An arginine sits in a loop at the end of a β-strand in ribosome-binding factor A from Buchnera aphidicola subsp. Baizongia pistaciae, offering both a positive charge and a long aliphatic stem. This protein is the target, and the site also takes in its N-terminus, a helix and neighbouring strands.

The target sequence is: MQKLNRSFKISNEIKKKISWIICYQLCDPRLFNILISVSSVNLSRDFSYAKIYVSILNNKNISFKEILTILQNSSKHIRYLLAKGIFLRIIPTLHFCHDSSYVNGTKITNLINNVLYNK

The binder is a nanobody that starts as: QVQLQESGGGLVQAGGSLRLSCTYSGQTFSRYDGGWFRQAPGKERETVATIDSDGSDIQYADAVKGRFTISRDNAKDTVYLEMNSLKPEDTAVYYCASQDPDSSYYDEINWGQGTQVTVSS

A model of the two together, with the target as the first chain:
């Protein structure tokens, strides 16, 4: 049984694809110049449902709650784009959540390094 | 629920050895699958080794097979990674991870904070 390894690989692939979609394909003007990072993905046991944990580094005049609402309202479109770019039997329904560990600053250095183009 | 703490990282010469430990706290550790993962600078996190809850199913990445040994001590709520014949390419932050194989709703992976391993030539 390779559940942990399989869960990691599927979650990581979904994480990469969702990050790409939010950054380059969603094109929502309310999110323009907002730095959104997908920190982790948790799948339901049957893979029908995924929690997408996000962190926001530079929310200009918009709250993280509003950003989550925009992402959640776009979730069907994001799921559609995900289905085009990933080979899975089941494409999960998406639920966007705030990553509170980044709010507490324990992982903010990793997000900054991932965003800084020279690192 | 489950909190993970890695220890044992550090700087070592090529060909050397290190032993990483991951101590679990919270609910009963013996239910959980465990694993070690690593992330080198500028690279994606990758699987190193996994071990199921009773220790009977152990798997290694090809790059570490024969050099690394994963083990667990459920009485101490601890998973170990014994790393031998270390190479500079093993340099990475090593993360401990756990998962409840019988979780009812989410296959949530719990991650430690990571411990740096640096192998100098």
């Amino acid at each position: 049984m390779q559940k942990l390894n399989r869960s990691f690989k599927i979650s990581n692939e979904i994480k990469k694809k969702i990050s790409w979609i939010i950054c380059y394909q969603l094109c929502d003007p309310r999110l323009f110049n907002i730095l959104i990072s997908v920190s982790s993905v948790n799948l339901s046991r049957d893979f029908s449902y995924a929690k997408i944990y996000v962190s926001i580094l530079n929310n200009k005049n918009i709250s993280f709650k509003e950003i989550l609402t925009i992402l959640q309202n776009s979730s069907k479109h994001i799921r559609y784009l995900l289905a085009k770019g990933i080979f899975l039997r089941i494409i999960p329904t998406l639920h966007f959540c705030h990553d509170s560990s980044y709010v507490n600053g324990t992982k903010i250095t990793n997000l900054i390094n991932n965003v800084l183009y020279n690192k | 629920q489950v909190q993970l703490q890695e220890s044992g990282g550090g700087l070592v010469q090529a060909g050397g050895s290190l032993r990483l430990s991951c101590t679990y706290s919270g609910q009963t550790f013996s239910r959980y699958d465990g694993g070690w993962f690593r992330q080198a600078p500028g690279k994606e996190r990758e699987t190193v080794a996994t071990i199921d809850s009773d220790g009977s199913d152990i798997q290694y990445a090809d790059a570490v097979k024969g050099r690394f040994t994963i083990s667990r001590d459920n009485a101490k709520d601890t998973v170990y990674l014994e790393m031998n014949s270390l190479k500079p390419e093993d340099t990475a932050v090593y993360y401990c991870a756990s998962q409840d194989p019988d979780s009812s709703y989410y296959d949530e992976i719990n991650w430690g904070q990571g411990t740096q391993v640096t192998v100098s030539s």

All structures, and all judgements of whether binding rises, falls or holds, are computed rather than measured. Residues are numbered sequentially along each chain, not by an antibody scheme.

The G34S/D107Y candidate is built from the starting design, and is predicted to bind neither more strongly nor more weakly. The replacements lie in CDR1 and CDR3, but neither molecule can be placed reliably on the target, so contacts offer no explanation. The starting design is retained.

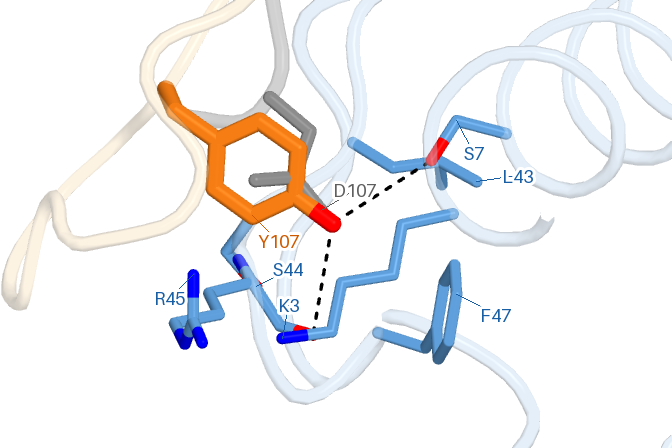
D107Y is shown near target Leu43, Ser44 and Arg45, with the old side chain gray, the new one orange and target residues blue. Dashes in these pictures mark polar contacts in a single prediction; a bond that most other predictions lack is treated as absent in the text.

The binder is changed in CDR3 by P101S/Y105G/Y106L/D107V, and the predicted result is enhanced binding. A defined pose now appears. Binder Leu106 rests against target Asn42, Leu43, Tyr49 and Lys51. Binder Gly105 and Val107 form main-chain hydrogen bonds with the backbone of target Arg45 and Leu43, respectively, much as a strand joins a sheet. The valine also leans on that arginine, while binder Ser101 makes only glancing contact. No single replacement can take the credit, and all four are carried forward.

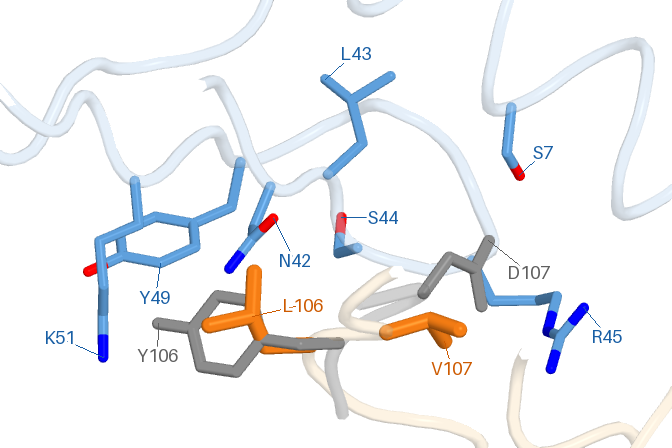
Y106L and D107V are shown with target Asn42, Leu43, Arg45, Tyr49 and Lys51.

Swap in I109N and the nanobody ends up a far weaker binder in the prediction. Ile109 of CDR3 lies against Leu4, Ser7 and Phe8 of the target helix; with asparagine, no reliable pose remains. A polar amide is probably a poor match for this largely nonpolar patch, and isoleucine stays.

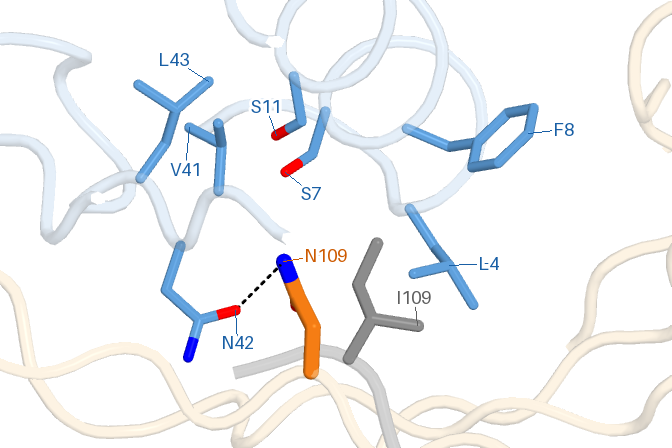
I109N is shown beside target Leu4, Ser7, Phe8 and Ser11.

Provided G105L is present, the binder's hold is expected to loosen. The glycine's backbone hydrogen bond to target Arg45 disappears, and leucine merely grazes target Ser44, Arg45 and Asp46. Glycine, which is kept, may allow a loop shape that leucine resists.

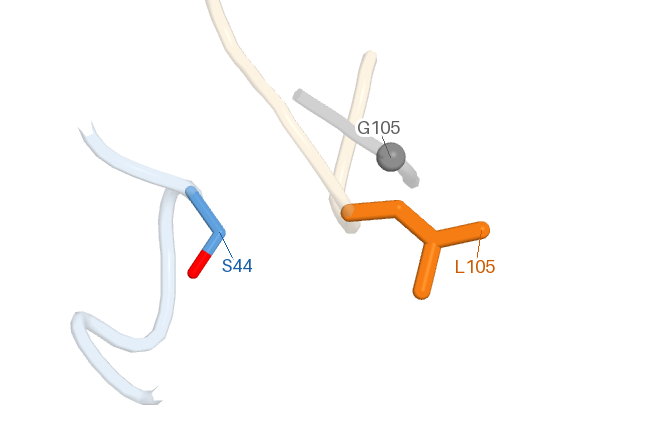
G105L is shown next to target Ser44.

Built from the best design so far, the D57Y candidate is predicted to be much the weaker binder. Asp57 in CDR2 contacts target Met1, whereas the tyrosine variant has no dependable placement and is dropped. The ring may crowd the target's N-terminus, or the lost charge may matter.

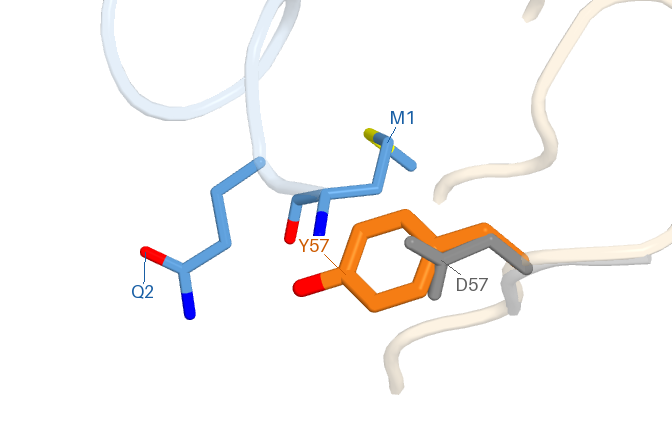
D57Y is laid onto the earlier design's pose, beside target Met1 and Gln2.

The binder is changed by Q99E, and computed binding improves. Like the glutamine before it, this CDR3 glutamate touches target Leu4 and hydrogen-bonds to target Ser7, but it adds a salt bridge with target Arg45. A complementary charge on a side chain of nearly identical shape is the likely benefit. Glu99 is carried forward.

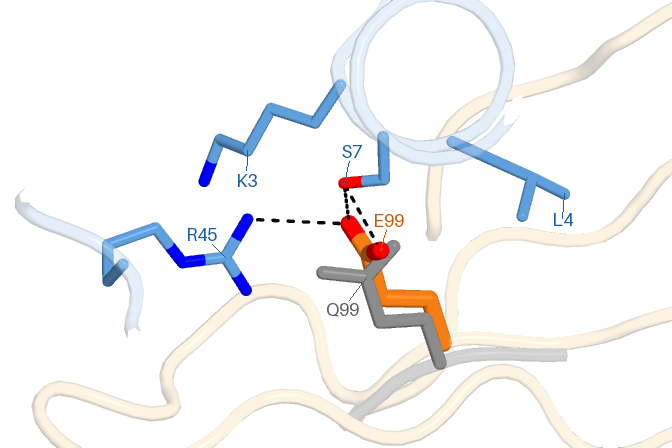
Q99E is shown among target Lys3, Leu4, Ser7 and Arg45.

Swap in D33E/G35P/L106F/I109S and predicted binding ends up far weaker. Binder Asp33 and Gly35 only brush the target beforehand, while Leu106 and Ile109 supply packing against its strands and helix. The candidate has no credible pose and is discarded. Losing the isoleucine is a plausible cause, given I109N, but the effects cannot be separated.

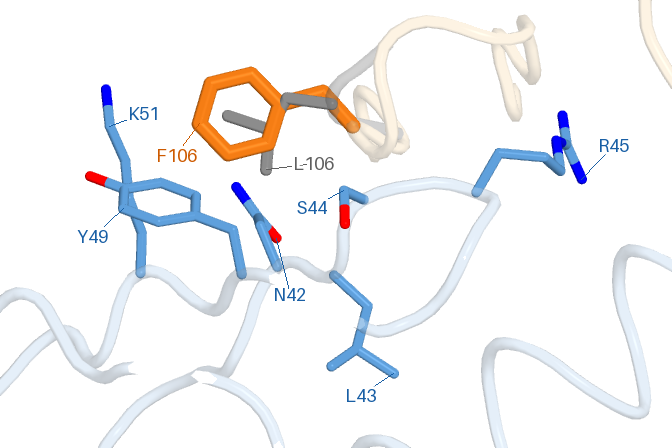
L106F is laid onto the earlier design's pose, with target Asn42, Leu43, Tyr49 and Lys51.

With E99D/S101H/L106A/I109A present, the modelled grip loosens greatly. The replacements shorten the acid that reaches target Arg45, enlarge a residue whose backbone bonds to target Lys3, and trim two hydrophobic side chains to methyl groups. Any of these might explain why the pose becomes uncertain, and none is kept.

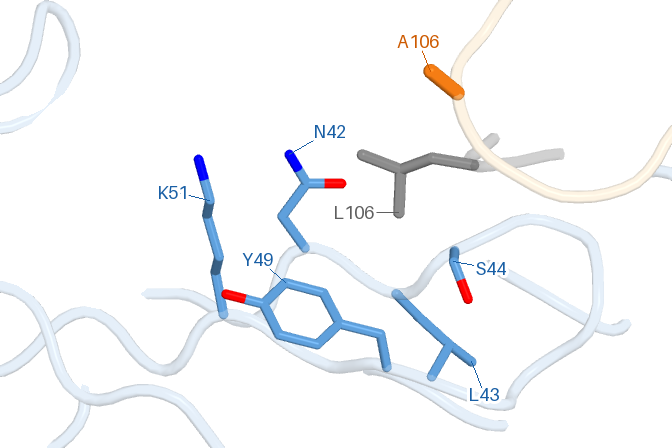
L106A is shown against target Asn42, Leu43, Ser44, Tyr49 and Lys51.

The E99W/G105E candidate, made from the best design so far, is by prediction a far weaker binder. Tryptophan cannot form the salt bridge to target Arg45, and glutamate restricts the backbone where glycine bonds to that same residue. Either could account for the absence of a trustworthy pose, and the pair is set aside.

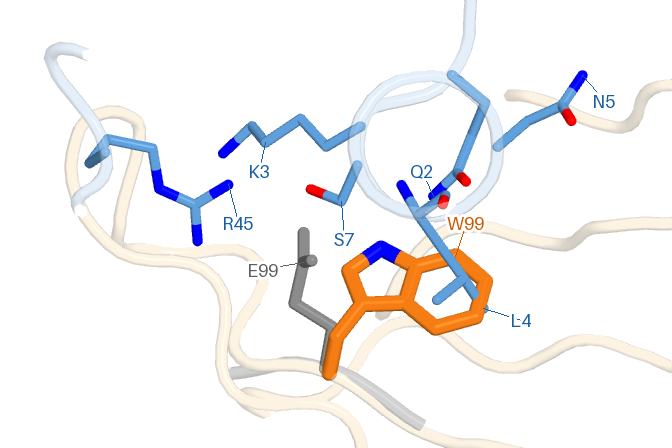
E99W is laid onto the earlier design's pose, near target Leu4, Ser7 and Arg45.

The binder is changed by S104F, and what follows is a predicted gain in binding. This CDR3 serine scarcely reaches target Arg45, whereas phenylalanine lies against target Lys51, whose methylene chain can suit an aromatic ring. Binder Asp102 gains a hydrogen bond to target Asn42, while binder Asp100 and Ser103 lose backbone bonds to target Arg45, as does Ser101 to target Lys3. The benefit may therefore involve the whole loop. Phe104 is adopted.

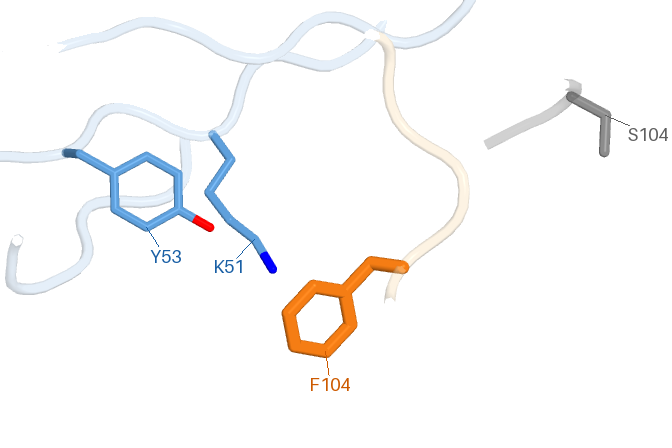
S104F is shown with target Lys51 and Tyr53, the old binder laid onto the new pose.

Swap in V107F and the nanobody is computed to bind more weakly. Both residues pair with the backbone of target Leu43 and rest on target Arg45, so the contacts do not explain the loss. A β-branched side chain may better support the extended backbone, and valine remains.

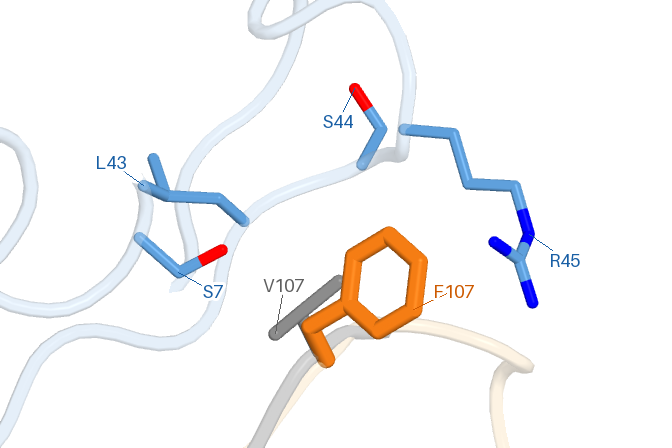
V107F is shown with target Ser7, Leu43, Ser44 and Arg45.

Provided I109A is present, the hold on the target is expected to loosen sharply. The pose in which isoleucine meets target Leu4, Ser7 and Phe8 gives way to no convincing alternative. Since alanine and asparagine both fare badly, the position appears to need nonpolar bulk. Isoleucine is retained.

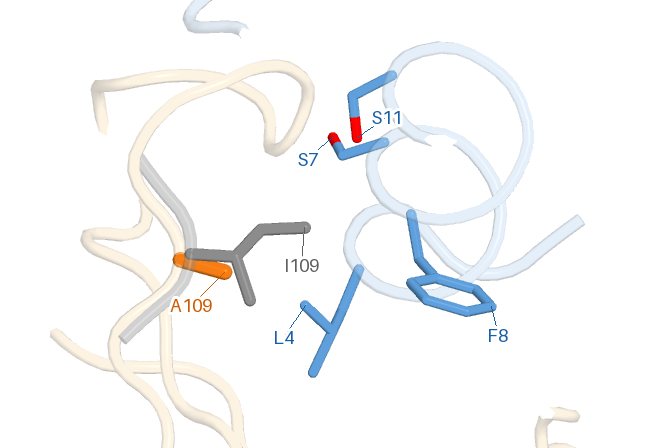
I109A is laid onto the earlier design's pose, facing target Leu4, Ser7, Phe8 and Ser11.

The L106P candidate is built from the best design so far and is predicted to bind far more weakly. Leucine nestles among target Asn42, Leu43, Ser44, Tyr49 and Lys51, but the proline variant cannot be placed with confidence and is dropped. Proline probably sacrifices that packing and may distort the adjacent backbone pairing.

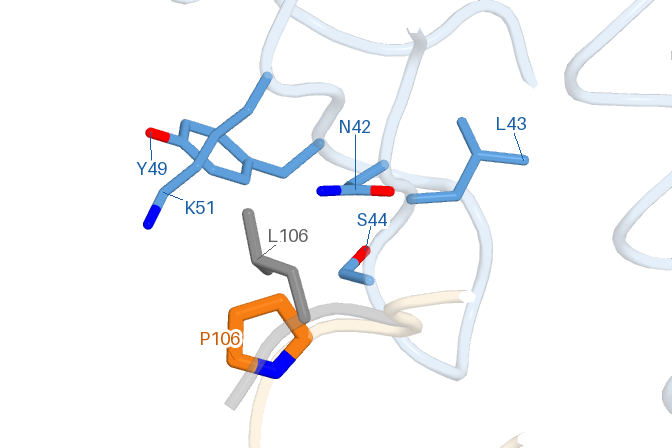
L106P is shown among target Asn42, Leu43, Ser44, Tyr49 and Lys51.

The binder is changed by F104V, with essentially no net effect on computed binding. Valine only skims target Arg45, and both the packing on target Lys51 and binder Asp102's bond to target Asn42 vanish. In exchange, backbone hydrogen bonds return from binder Asp100 and Gly105 to target Arg45, and from binder Ser101 to target Lys3. The two arrangements seem roughly equivalent, and Phe104 stays.

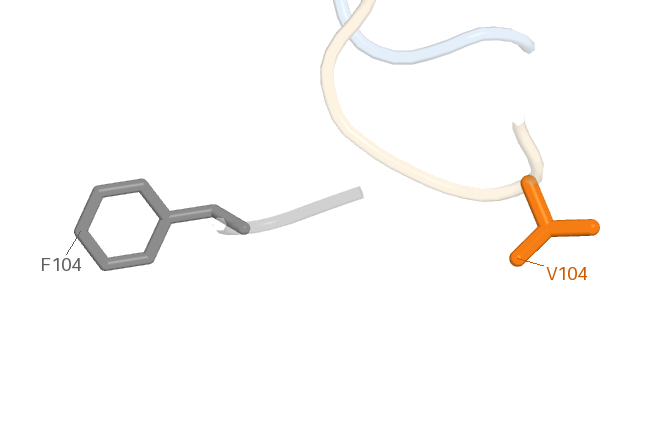
F104V is shown with the old binder laid onto the new pose and no target residue near enough to draw.

Swap in D33N and the nanobody ends up a much weaker predicted binder. Asp33 in CDR1 hydrogen-bonds to target Gln2 at this stage, while asparagine makes only marginal contact. Binder Glu44 also loses its packing on target Lys16, and binder Gln59 and Asp102 lose hydrogen bonds to the target's Gln2 backbone and Asn42. Such scattered losses suggest that the aspartate, which is kept, helps set the whole pose.

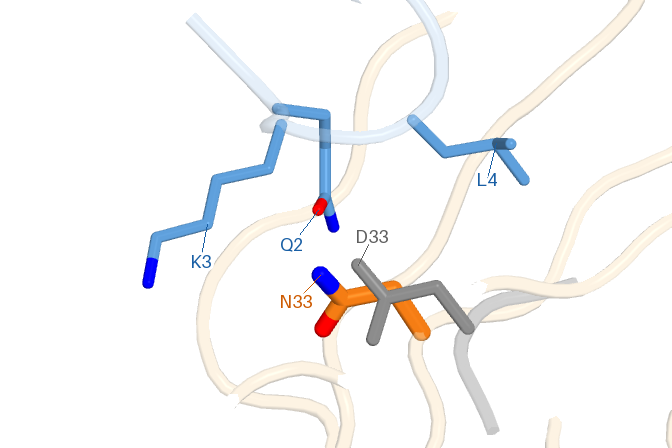
D33N is shown beside target Gln2, Lys3 and Leu4.

With I51L/V107I present, the binder's hold is predicted to tighten. In CDR2, Leu51 turns a faint contact with target Gln2 into a backbone hydrogen bond, and binder Asp52 and Asp57 newly engage the same glutamine. In CDR3, Ile107 preserves valine's contacts and adds packing against target Leu43, plausibly through its extra carbon. Either replacement may be responsible, and both are kept.

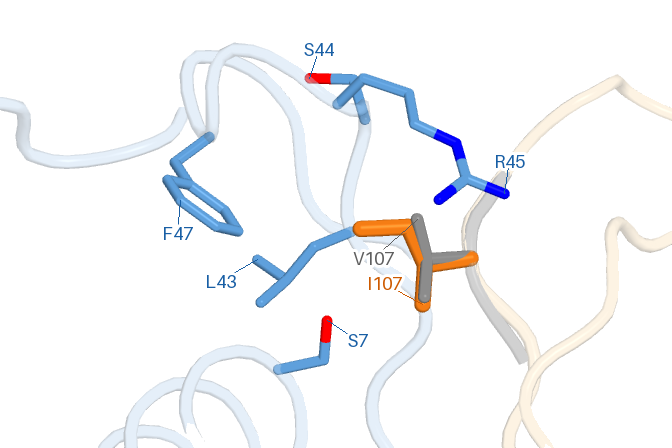
V107I is shown with target Ser7, Leu43, Ser44, Arg45 and Phe47.

The best design overall thus carries I51L/Q99E/P101S/S104F/Y105G/Y106L/D107I. It is predicted to bind far better than the start, although its modelled interface is only moderately certain.

Its sequence is: QVQLQESGGGLVQAGGSLRLSCTYSGQTFSRYDGGWFRQAPGKERETVATLDSDGSDIQYADAVKGRFTISRDNAKDTVYLEMNSLKPEDTAVYYCASEDSDSFGLIEINWGQGTQVTVSS

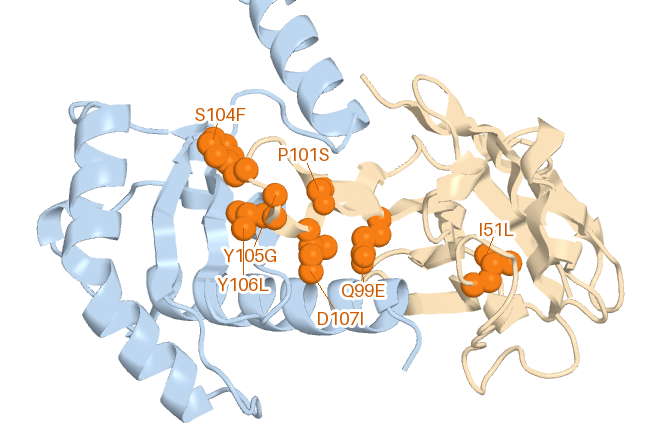
The whole final complex is shown with the target pale blue, the binder pale orange and side chains that differ from the start as orange spheres.

Against this target, the predictions favor a binder that covers the helix, the strand edge and the N-terminus together. At the helix they favor nonpolar bulk, with binder Ile109 on target Leu4 and Phe8, accompanied by framework Phe37 and Trp111. Along the strand they favor leucine at binder position 106 and a β-branched aliphatic residue at 107, its backbone paired with target Leu43. Target Arg45 is best met by glutamate at binder position 99, with glycine kept at 105, while 104 accepts phenylalanine or valine. Around target Gln2, they favor hydrogen-bonding partners from binder Asp33 and CDR2. The binder replacements to avoid are small or polar residues at 109, proline at 106, leucine at 105, phenylalanine at 107, tyrosine at 57 and the neutral amide at 33.